Tuning a nanobody against a phage connector protein

The target is a phage gp6-like head-tail connector protein from Fructilactobacillus fructivorans, and the binder is a nanobody of 114 residues.

Target sequence: MPELNDFKDTIKVLGNDEDSLLQGYLNVAEANVQNAVGSNVPGFFERDEIRDAYNICVYSLAGAFYTYRIALSDTPTYDVSFTYKSLIGFMRSKYDVLESEQNEDDDNG

Starting nanobody: QVQLVESGGGLVQAGGSLRLSCAASGSISSILGRGWYRQAPGKQRELVAAIYIRGIILYADSVKGRFTLSRDNAKNTVYLQMNSLKPEDTAVYYCNVDKFIDYWGQGTQVTVSS

Co-folded model of the target and the binder:
């Protein structure tokens, strides 16, 4: 699962002065990734085949928040990386199958 | 500030093999990942294989078991070994480095004839 110290190592931030800000970026990024994939399959993001893709996807977005805010003086429109796009696509393909199976069971029961 | 040079594309018969190389120059510290994407005419660019932080490697389902991503850190280079090639693998293959902004190579054409 996404973790602040792992994120800080990923973006090469030392020290703890920005911990609250960075945790905020992680929280927003997690919400965005989960909204883009879905929330109706319990434990989906903790599955062994998903967990690494989820963490990397969250760090991609949170890292972009940090990078663009520091590198740019205004807040321009930015595109997410192909890492983010590709991992959302990967997770959605697995999520949609599992959600469909779950909904078929509910409908039949 | 990151420059990527691909090589190794070409024309090959179905069932054949190719090895793509991507050498990076410039600063590649603090990268999230690097790997290969491909784009066939009229289609969107799609992931083929990438290696990410902590050595995590992801492959598209369509190439799993046939393609192998590897790296040589001393040469700042990643490789894509493509075995058992199929006509549907025909595309322009792009090297990518993700430093929270995408850096791309120029692309190398891979054509697999039936």
């Amino acid at each position: 699962m996404p973790e602040l110290n792992d994120f800080k190592d990923t973006i090469k931030v030392l020290g703890n002065d920005e911990d609250s800000l960075l945790q905020g970026y992680l929280n927003v990024a997690e919400a965005n990734v989960q909204n883009a994939v879905g929330s109706n399959v319990p434990g989906f993001f903790e599955r062994d085949e998903i967990r690494d893709a989820y963490n990397i996807c969250v760090y991609s977005l949170a890292g972009a928040f940090y990078t663009y805010r520091i590198a740019l003086s205004d807040t321009p429109t930015y595109d997410v990386s192909f890492t983010y796009k590709s991992l959302i696509g990967f997770m959605r393909s697995k999520y949609d199958v599992l959600e469909s199976e779950q909904n078929e069971d509910d409908d039949n029961g | 500030q990151v420059q990527l040079v691909e090589s190794g594309g070409g024309l090959v018969q179905a069932g054949g093999s190719l090895r793509l190389s991507c050498a990076a120059s410039g600063s590649i510290s603090s990268i999230l990942g690097r790997g290969w994407y491909r784009q066939a005419p009229g289609k969107q660019r799609e992931l083929v294989a990438a290696i990410y932080i902590r050595g995590i490697i992801l492959y598209a389902d369509s190439v799993k078991g046939r393609f192998t991503l590897s790296r040589d850190n001393a040469k700042n280079t990643v490789y894509l070994q493509m075995n058992s090639l199929k006509p549907e693998d025909t595309a322009v293959y792009y090297c990518n480095v993700d430093k929270f902004i995408d850096y791309w190579g120029q692309g190398t054409q891979v054509t697999v004839s039936s």

The site is mostly helical. It takes in the target's Asp6, Thr10 and Ile11, a stretch from Asp52 to Tyr68 and another from Phe82 to Phe90, along with the loop residues Lys12, Tyr78 and Ser81. Numbering runs sequentially along each chain, with no antibody scheme, and every mutation is in the binder. All structures and binding effects here come from computation, not measurement.

1. With I56V in CDR2 and I101R in CDR3, the binder is predicted to bind more tightly than the starting design. The smaller valine still rests against the target's Asp52 and Ile56, while arginine only grazes the target's Tyr68, where isoleucine had packed. These contacts don't explain the gain. Both mutations are carried forward.

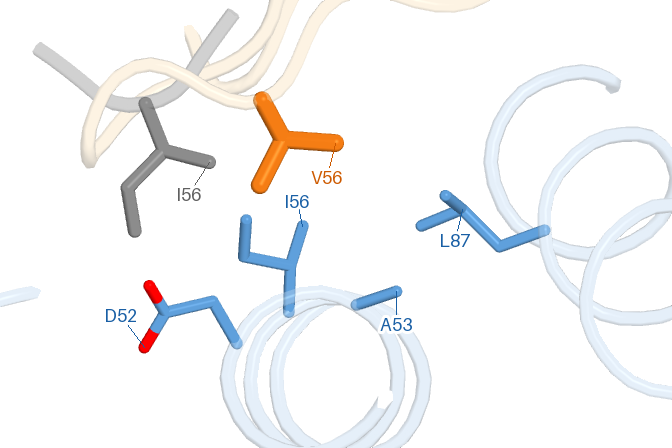
I56V beside the target's Asp52, Ala53, Ile56 and Leu87, with the old side chain gray, the new one orange and target residues blue. The close-ups each come from a single predicted structure, whose polar contacts are dashed; the text follows the consensus of the predictions, so the two can differ.

2. Next come L32M in CDR1 and Y52G in CDR2. Predicted verdict: a large loss against the best design so far. The variant has no reliable docked position. Leu32 had met the target's Ser60, and the binder's Tyr52 had covered the target's Ile56, Thr83 and Leu87. Removing that ring plausibly leaves a hole, though the methionine may also contribute.

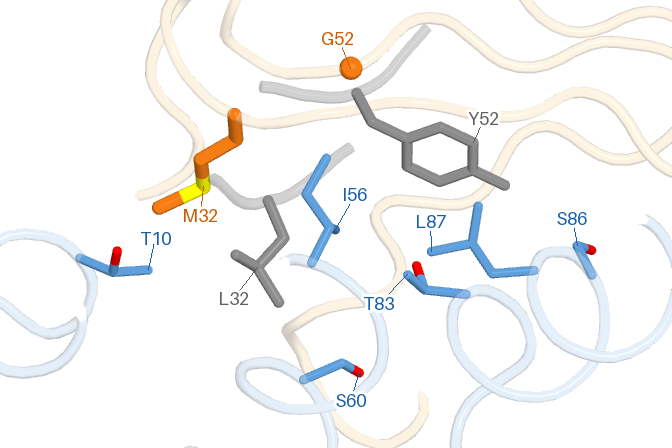
Y52G and L32M, laid onto the earlier design's pose, near the target's Ile56, Ser60, Thr83 and Leu87.

3. Modelled binding after R54H in CDR2 and F100L in CDR3 is worse than that of the best design so far. Arginine's salt bridge to the target's Asp6 becomes a hydrogen bond from histidine. Leucine keeps phenylalanine's contact with the target's Ile11 but not with Gly63. A weaker charge pairing or a smaller nonpolar surface could each be responsible.

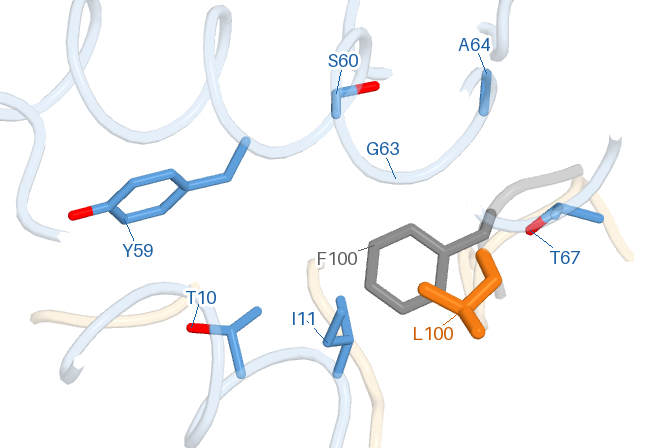
F100L with the target's Thr10, Ile11, Ser60 and Gly63.

4. The model says D98E and F100L, both in CDR3, greatly weaken the interface. Glutamate keeps aspartate's hydrogen bonds to the target's Ser81 and Thr83 and adds one to Ser60. Leucine this time touches both Ile11 and Gly63, and the binder's Leu32 picks up the target's Thr10. The contacts don't account for the loss, a reminder that an extra hydrogen bond need not mean a better design.

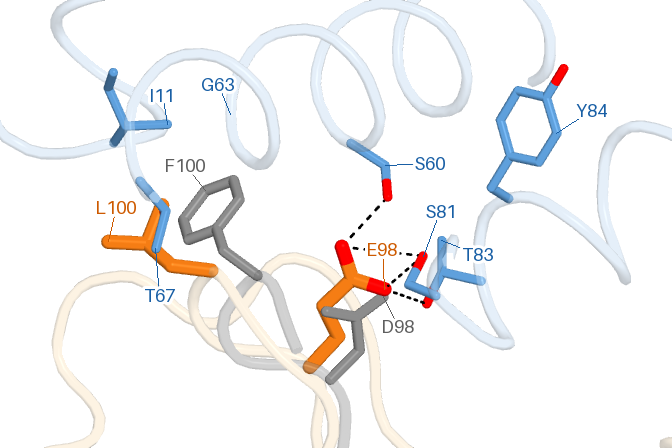
F100L and D98E among the target's Ile11, Ser60, Gly63, Ser81 and Thr83.

5. Following L32H and D98N, the binder is expected to bind far more weakly. The model cannot place it with confidence, so the new contacts are unknown. Histidine puts a polar ring where leucine met the target's Ser60. Asparagine keeps the size of Asp98 but drops its charge, which may make it a poorer partner for the hydroxyls of the target's Ser81 and Thr83.

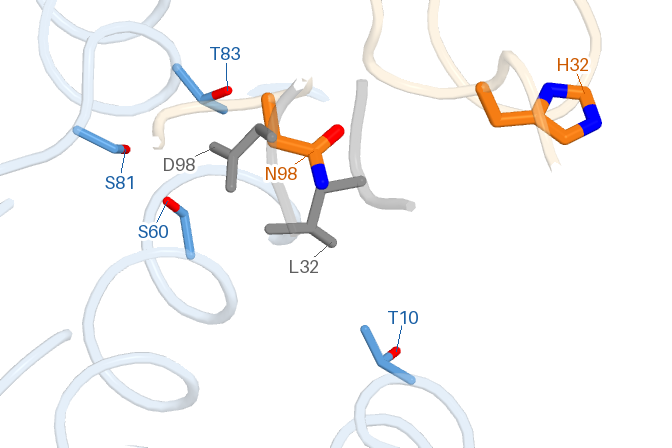
D98N and L32H, laid onto the earlier design's pose, near the target's Ser60, Ser81 and Thr83.

6. With D98L and F100Y, predicted binding is much weaker, and again no dependable pose emerges. A leucine side chain cannot make aspartate's hydrogen bonds to the target's Ser81 and Thr83. Tyrosine adds a hydroxyl to the ring that lay against the target's Ile11 and Gly63. Either mismatch could matter.

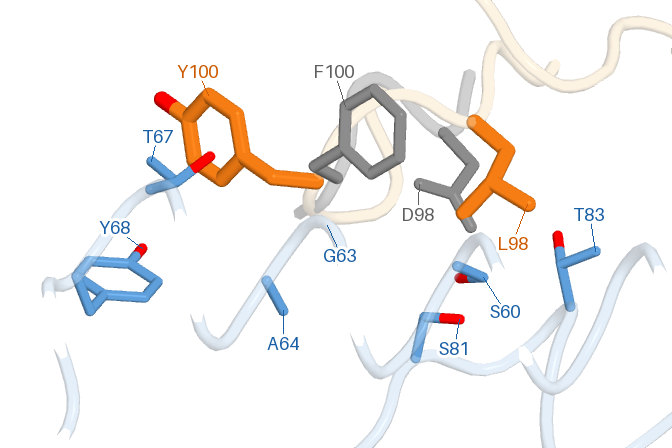
F100Y and D98L with the target's Ser60, Gly63, Ser81 and Thr83.

7. R54G is paired with R101I, a return to the original isoleucine. Computed verdict: a loss. Glycine gives up the salt bridge to the target's Asp6 and makes no lasting contact in its place. Isoleucine packs against the target's Thr67 and Tyr68, and the binder's Ser30 and Leu32 also gain contacts, but the added packing apparently doesn't compensate.

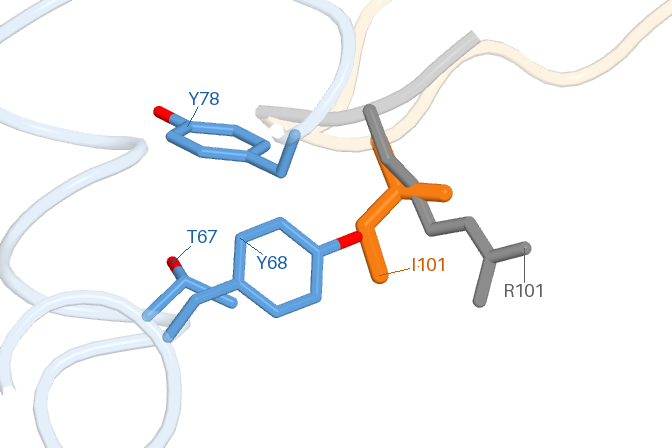
R101I beside the target's Thr67, Tyr68 and Tyr78.

8. Predicted binding after R54T and L58T, both in CDR2, falls far below that of the best design so far. Thr54 trades the Asp6 salt bridge for a contact with the target's Ile56, which the binder's Val56 lets go. Thr58, shorter and more polar than leucine, no longer holds the target's Leu87 and Phe90. Uncovering that nonpolar patch may be costly, despite a new hydrogen bond from the binder's Ser30 to the backbone of the target's Thr10.

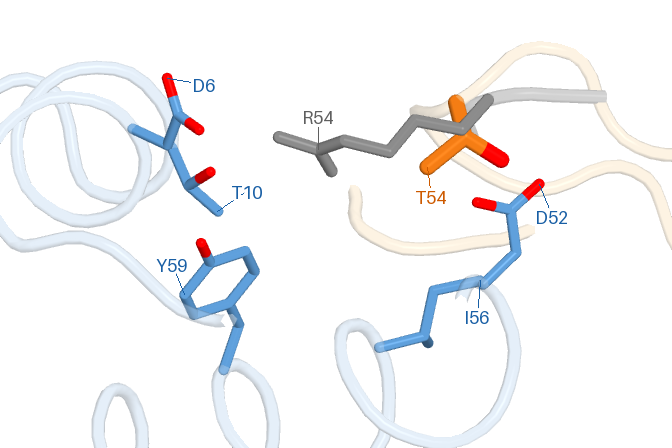
R54T with the target's Asp6, Asp52 and Ile56.

9. In the model, D98E and D102L weaken the interface severely, leaving the binder's position uncertain. Asp102 in CDR3 had nestled against the target's Ser81 and Phe82 and hydrogen-bonded to the Phe82 backbone, a bond that leucine's side chain cannot make. Glutamate at 98 also featured in the large loss of trial 4, so the leucine cannot be singled out.

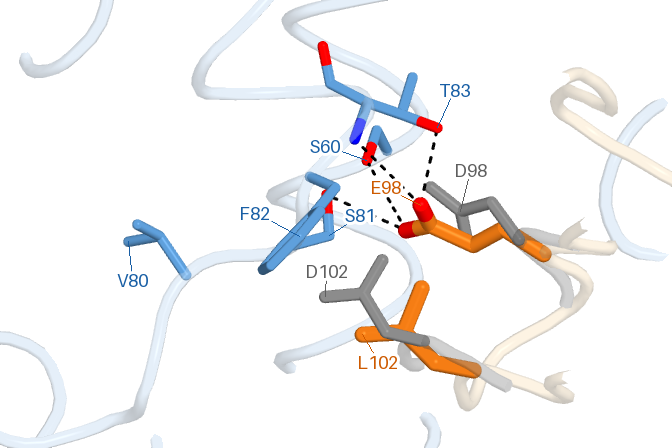
D98E and D102L near the target's Ser60, Ser81, Phe82 and Thr83.

10. Following L58F and D98S, the binder is predicted to bind far more weakly. Phenylalanine meets the same target residues as leucine did, Leu87 and Phe90. Serine still hydrogen-bonds to the target's Thr83 but no longer packs against it, and the bond to Ser81 is gone. That points tentatively to position 98, though the bulkier ring at 58 could also fit poorly.

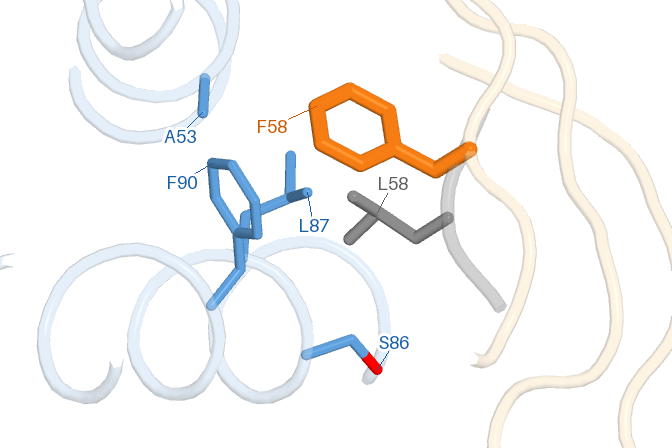
L58F beside the target's Ala53, Ser86, Leu87 and Phe90.

11. With S30Y in CDR1 and F100W, the binder is expected to bind about as tightly as the best design so far. Tyrosine leans on the target's Lys12, which serine only brushed. Tryptophan keeps the target's Ile11 and Gly63 and spreads onto Thr10 and Thr67. There seems to be room for larger rings but no clear reward, and neither mutation is kept.

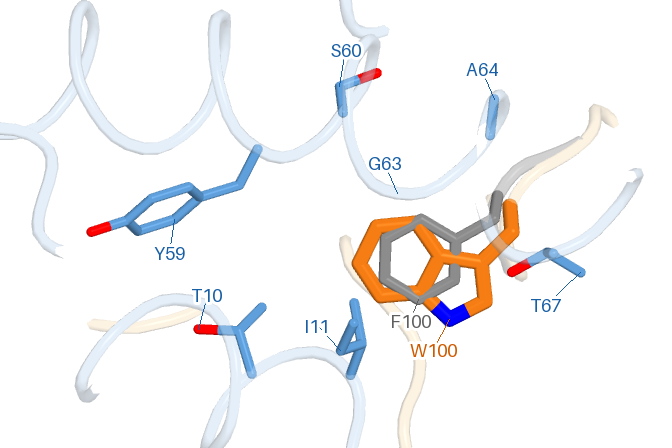
F100W against the target's Thr10, Ile11, Gly63 and Thr67.

12. Now S30D is combined with R54N. Predicted verdict: roughly neutral. Aspartate, like serine, hardly reaches the target's Lys12. Asparagine gives up the Asp6 salt bridge and settles against the target's Ile56, which also gains the binder's Leu32 and loses its Val56. The salt bridge therefore looks dispensable, at least in this pairing. The best design so far stays unchanged.

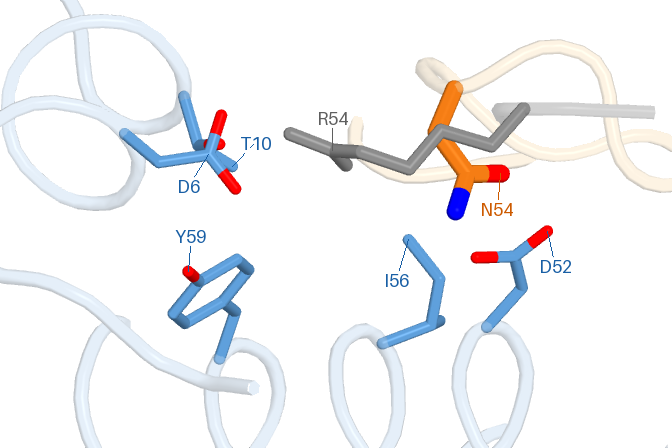
R54N with the target's Asp6, Asp52 and Ile56.

13. Computed binding after Y52M and R101M is worse than that of the best design so far. Met52 keeps tyrosine's contacts with the target's Ile56 and Thr83 but misses Leu87, while Met101 packs against the target's Tyr68. The binder's Tyr37 and Lys99 backbone gain hydrogen bonds to the target's Thr83 and Tyr68 respectively, but Asp98 loses its bond to Thr83. A flexible chain may fill the space at 52 less well than a flat ring.

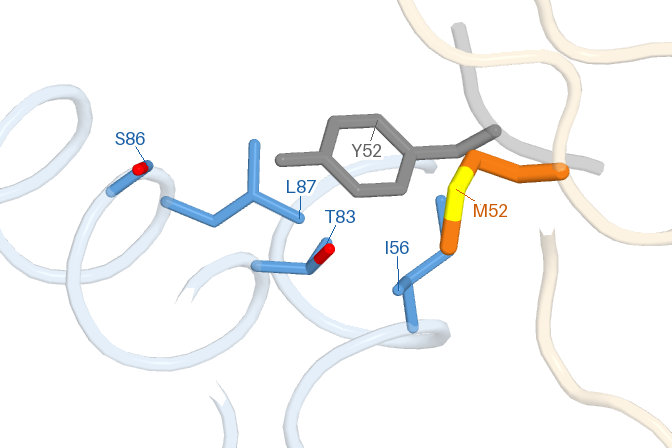
Y52M among the target's Ile56, Thr83, Ser86 and Leu87.

14. The model says L32I and G33A, neighbors in CDR1, strengthen the interface. Isoleucine keeps leucine's contact with the target's Ser60, and alanine's methyl group meets the target's Thr83, where glycine had no stable contact. The binder's Asp98 adds a hydrogen bond to Ser60, while its Leu58 slips off the target's Leu87. Filling a small gap and stiffening the loop are both plausible reasons. The two mutations join the best design so far.

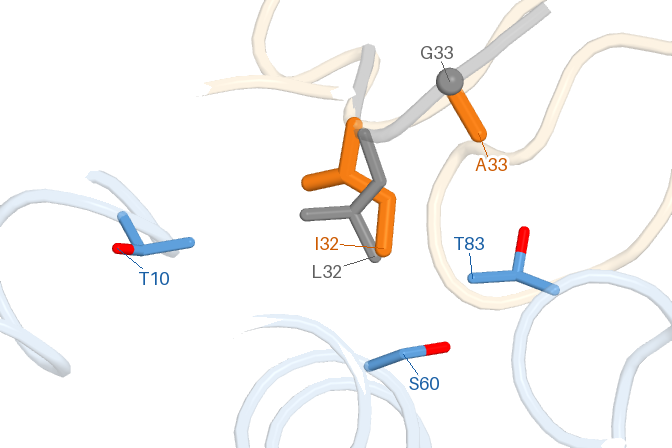
L32I and G33A beside the target's Thr10, Ser60 and Thr83.

15. Following I53P in CDR2 and D98T, the binder is expected to bind more weakly. Proline touches the target's Ile56 as isoleucine did, and the binder's Leu58 regains Leu87. Threonine holds on to the target's Thr83 but loses aspartate's hydrogen bonds to Ser60 and Ser81. A lone hydroxyl probably cannot stand in for a carboxylate here, although proline may also strain its loop.

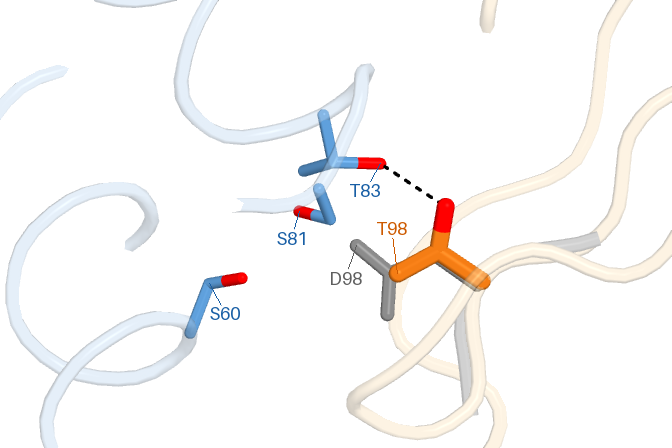
D98T with the target's Ser60, Ser81 and Thr83.

16. With S30G and R54K, the binder is predicted to bind more tightly than the best design so far. Glycine, like serine, only skims the target's Thr10 and Lys12. Lysine preserves the salt bridge to the target's Asp6 and also lies against its Asp52 and Ile56. Combining charge with packing may explain the gain, but glycine could be helping by freeing the CDR1 backbone. Both mutations are kept.

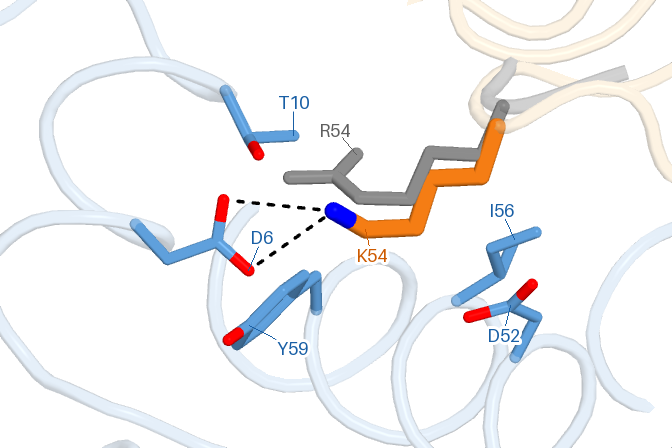
R54K with the target's Asp6, Asp52 and Ile56.

17. I53F and V56L enlarge two CDR2 side chains. Modelled verdict: a loss. Phenylalanine extends from the target's Ile56 to Thr10 and Tyr59, and leucine keeps the target's Ile56 while swapping Asp52 for Ala53. The binder's Lys54 loses its packing against the target's Asp52 and Ile56, and its Phe100 trades the target's Thr10 for Ala64. The extra bulk may be crowding out neighbors that already fit.

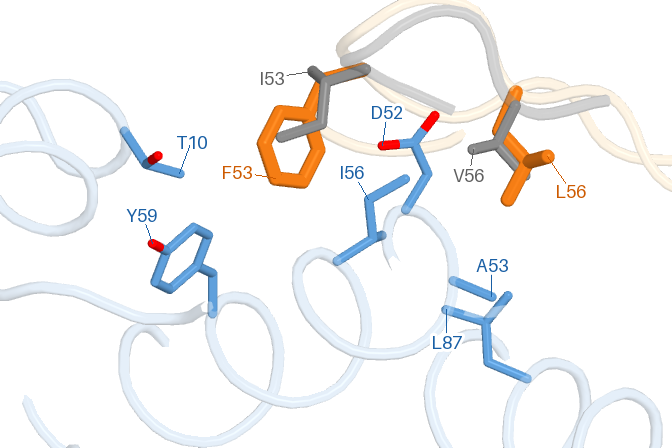
V56L and I53F among the target's Thr10, Asp52, Ala53, Ile56 and Tyr59.

The best design overall comes from trial 16 and carries S30G, L32I, G33A, R54K, I56V and I101R. It is predicted to bind far better than the starting nanobody, and its modelled interface is a confident one.

Final sequence: QVQLVESGGGLVQAGGSLRLSCAASGSISGIIARGWYRQAPGKQRELVAAIYIKGVILYADSVKGRFTLSRDNAKNTVYLQMNSLKPEDTAVYYCNVDKFRDYWGQGTQVTVSS

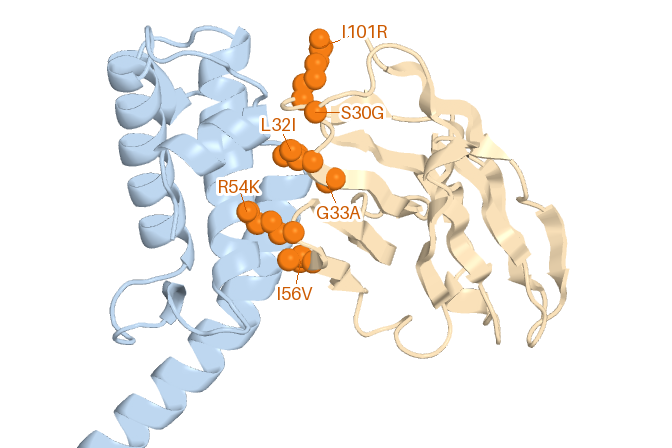
The whole final complex, with the target pale blue, the binder pale orange and the side chains that differ from the start as orange spheres.

So what does this target want? Every mutation came with a partner, so the preference at any single position is an inference. The predictions most consistently favor aspartate at binder position 98, facing the hydroxyls of the target's Ser81 and Thr83. Every variant that replaced it fared worse, whether with a longer acid, an amide, a hydroxyl or a nonpolar side chain. Nearby, the target's Phe82 is enclosed by the binder's Asp102 and the framework residues Tyr37, Arg45 and Trp104, the last three never varied.

In CDR2, the predictions favor Tyr52 across the target's Ile56, Thr83 and Leu87, modest nonpolar side chains at 53 and 56, and leucine at 58 against the target's Phe90. Lysine at 54 offers both a charge for the target's Asp6 and packing, though asparagine was tolerated there in one pairing. In CDR1, they favor Ile32 against the target's Ser60 and a small Ala33 against Thr83, while position 30 seems permissive. In CDR3, position 100 suits phenylalanine or tryptophan over the target's Ile11 and Gly63, and variants with more tightly packed residues in place of Arg101 fared worse.

The predictions argue against disturbing Asp98, shrinking the side chains at 52, 58 or 100, and adding bulk at 53 and 56 together. They also warn against chasing contacts for their own sake, since several variants gained new ones and were still predicted to bind less well.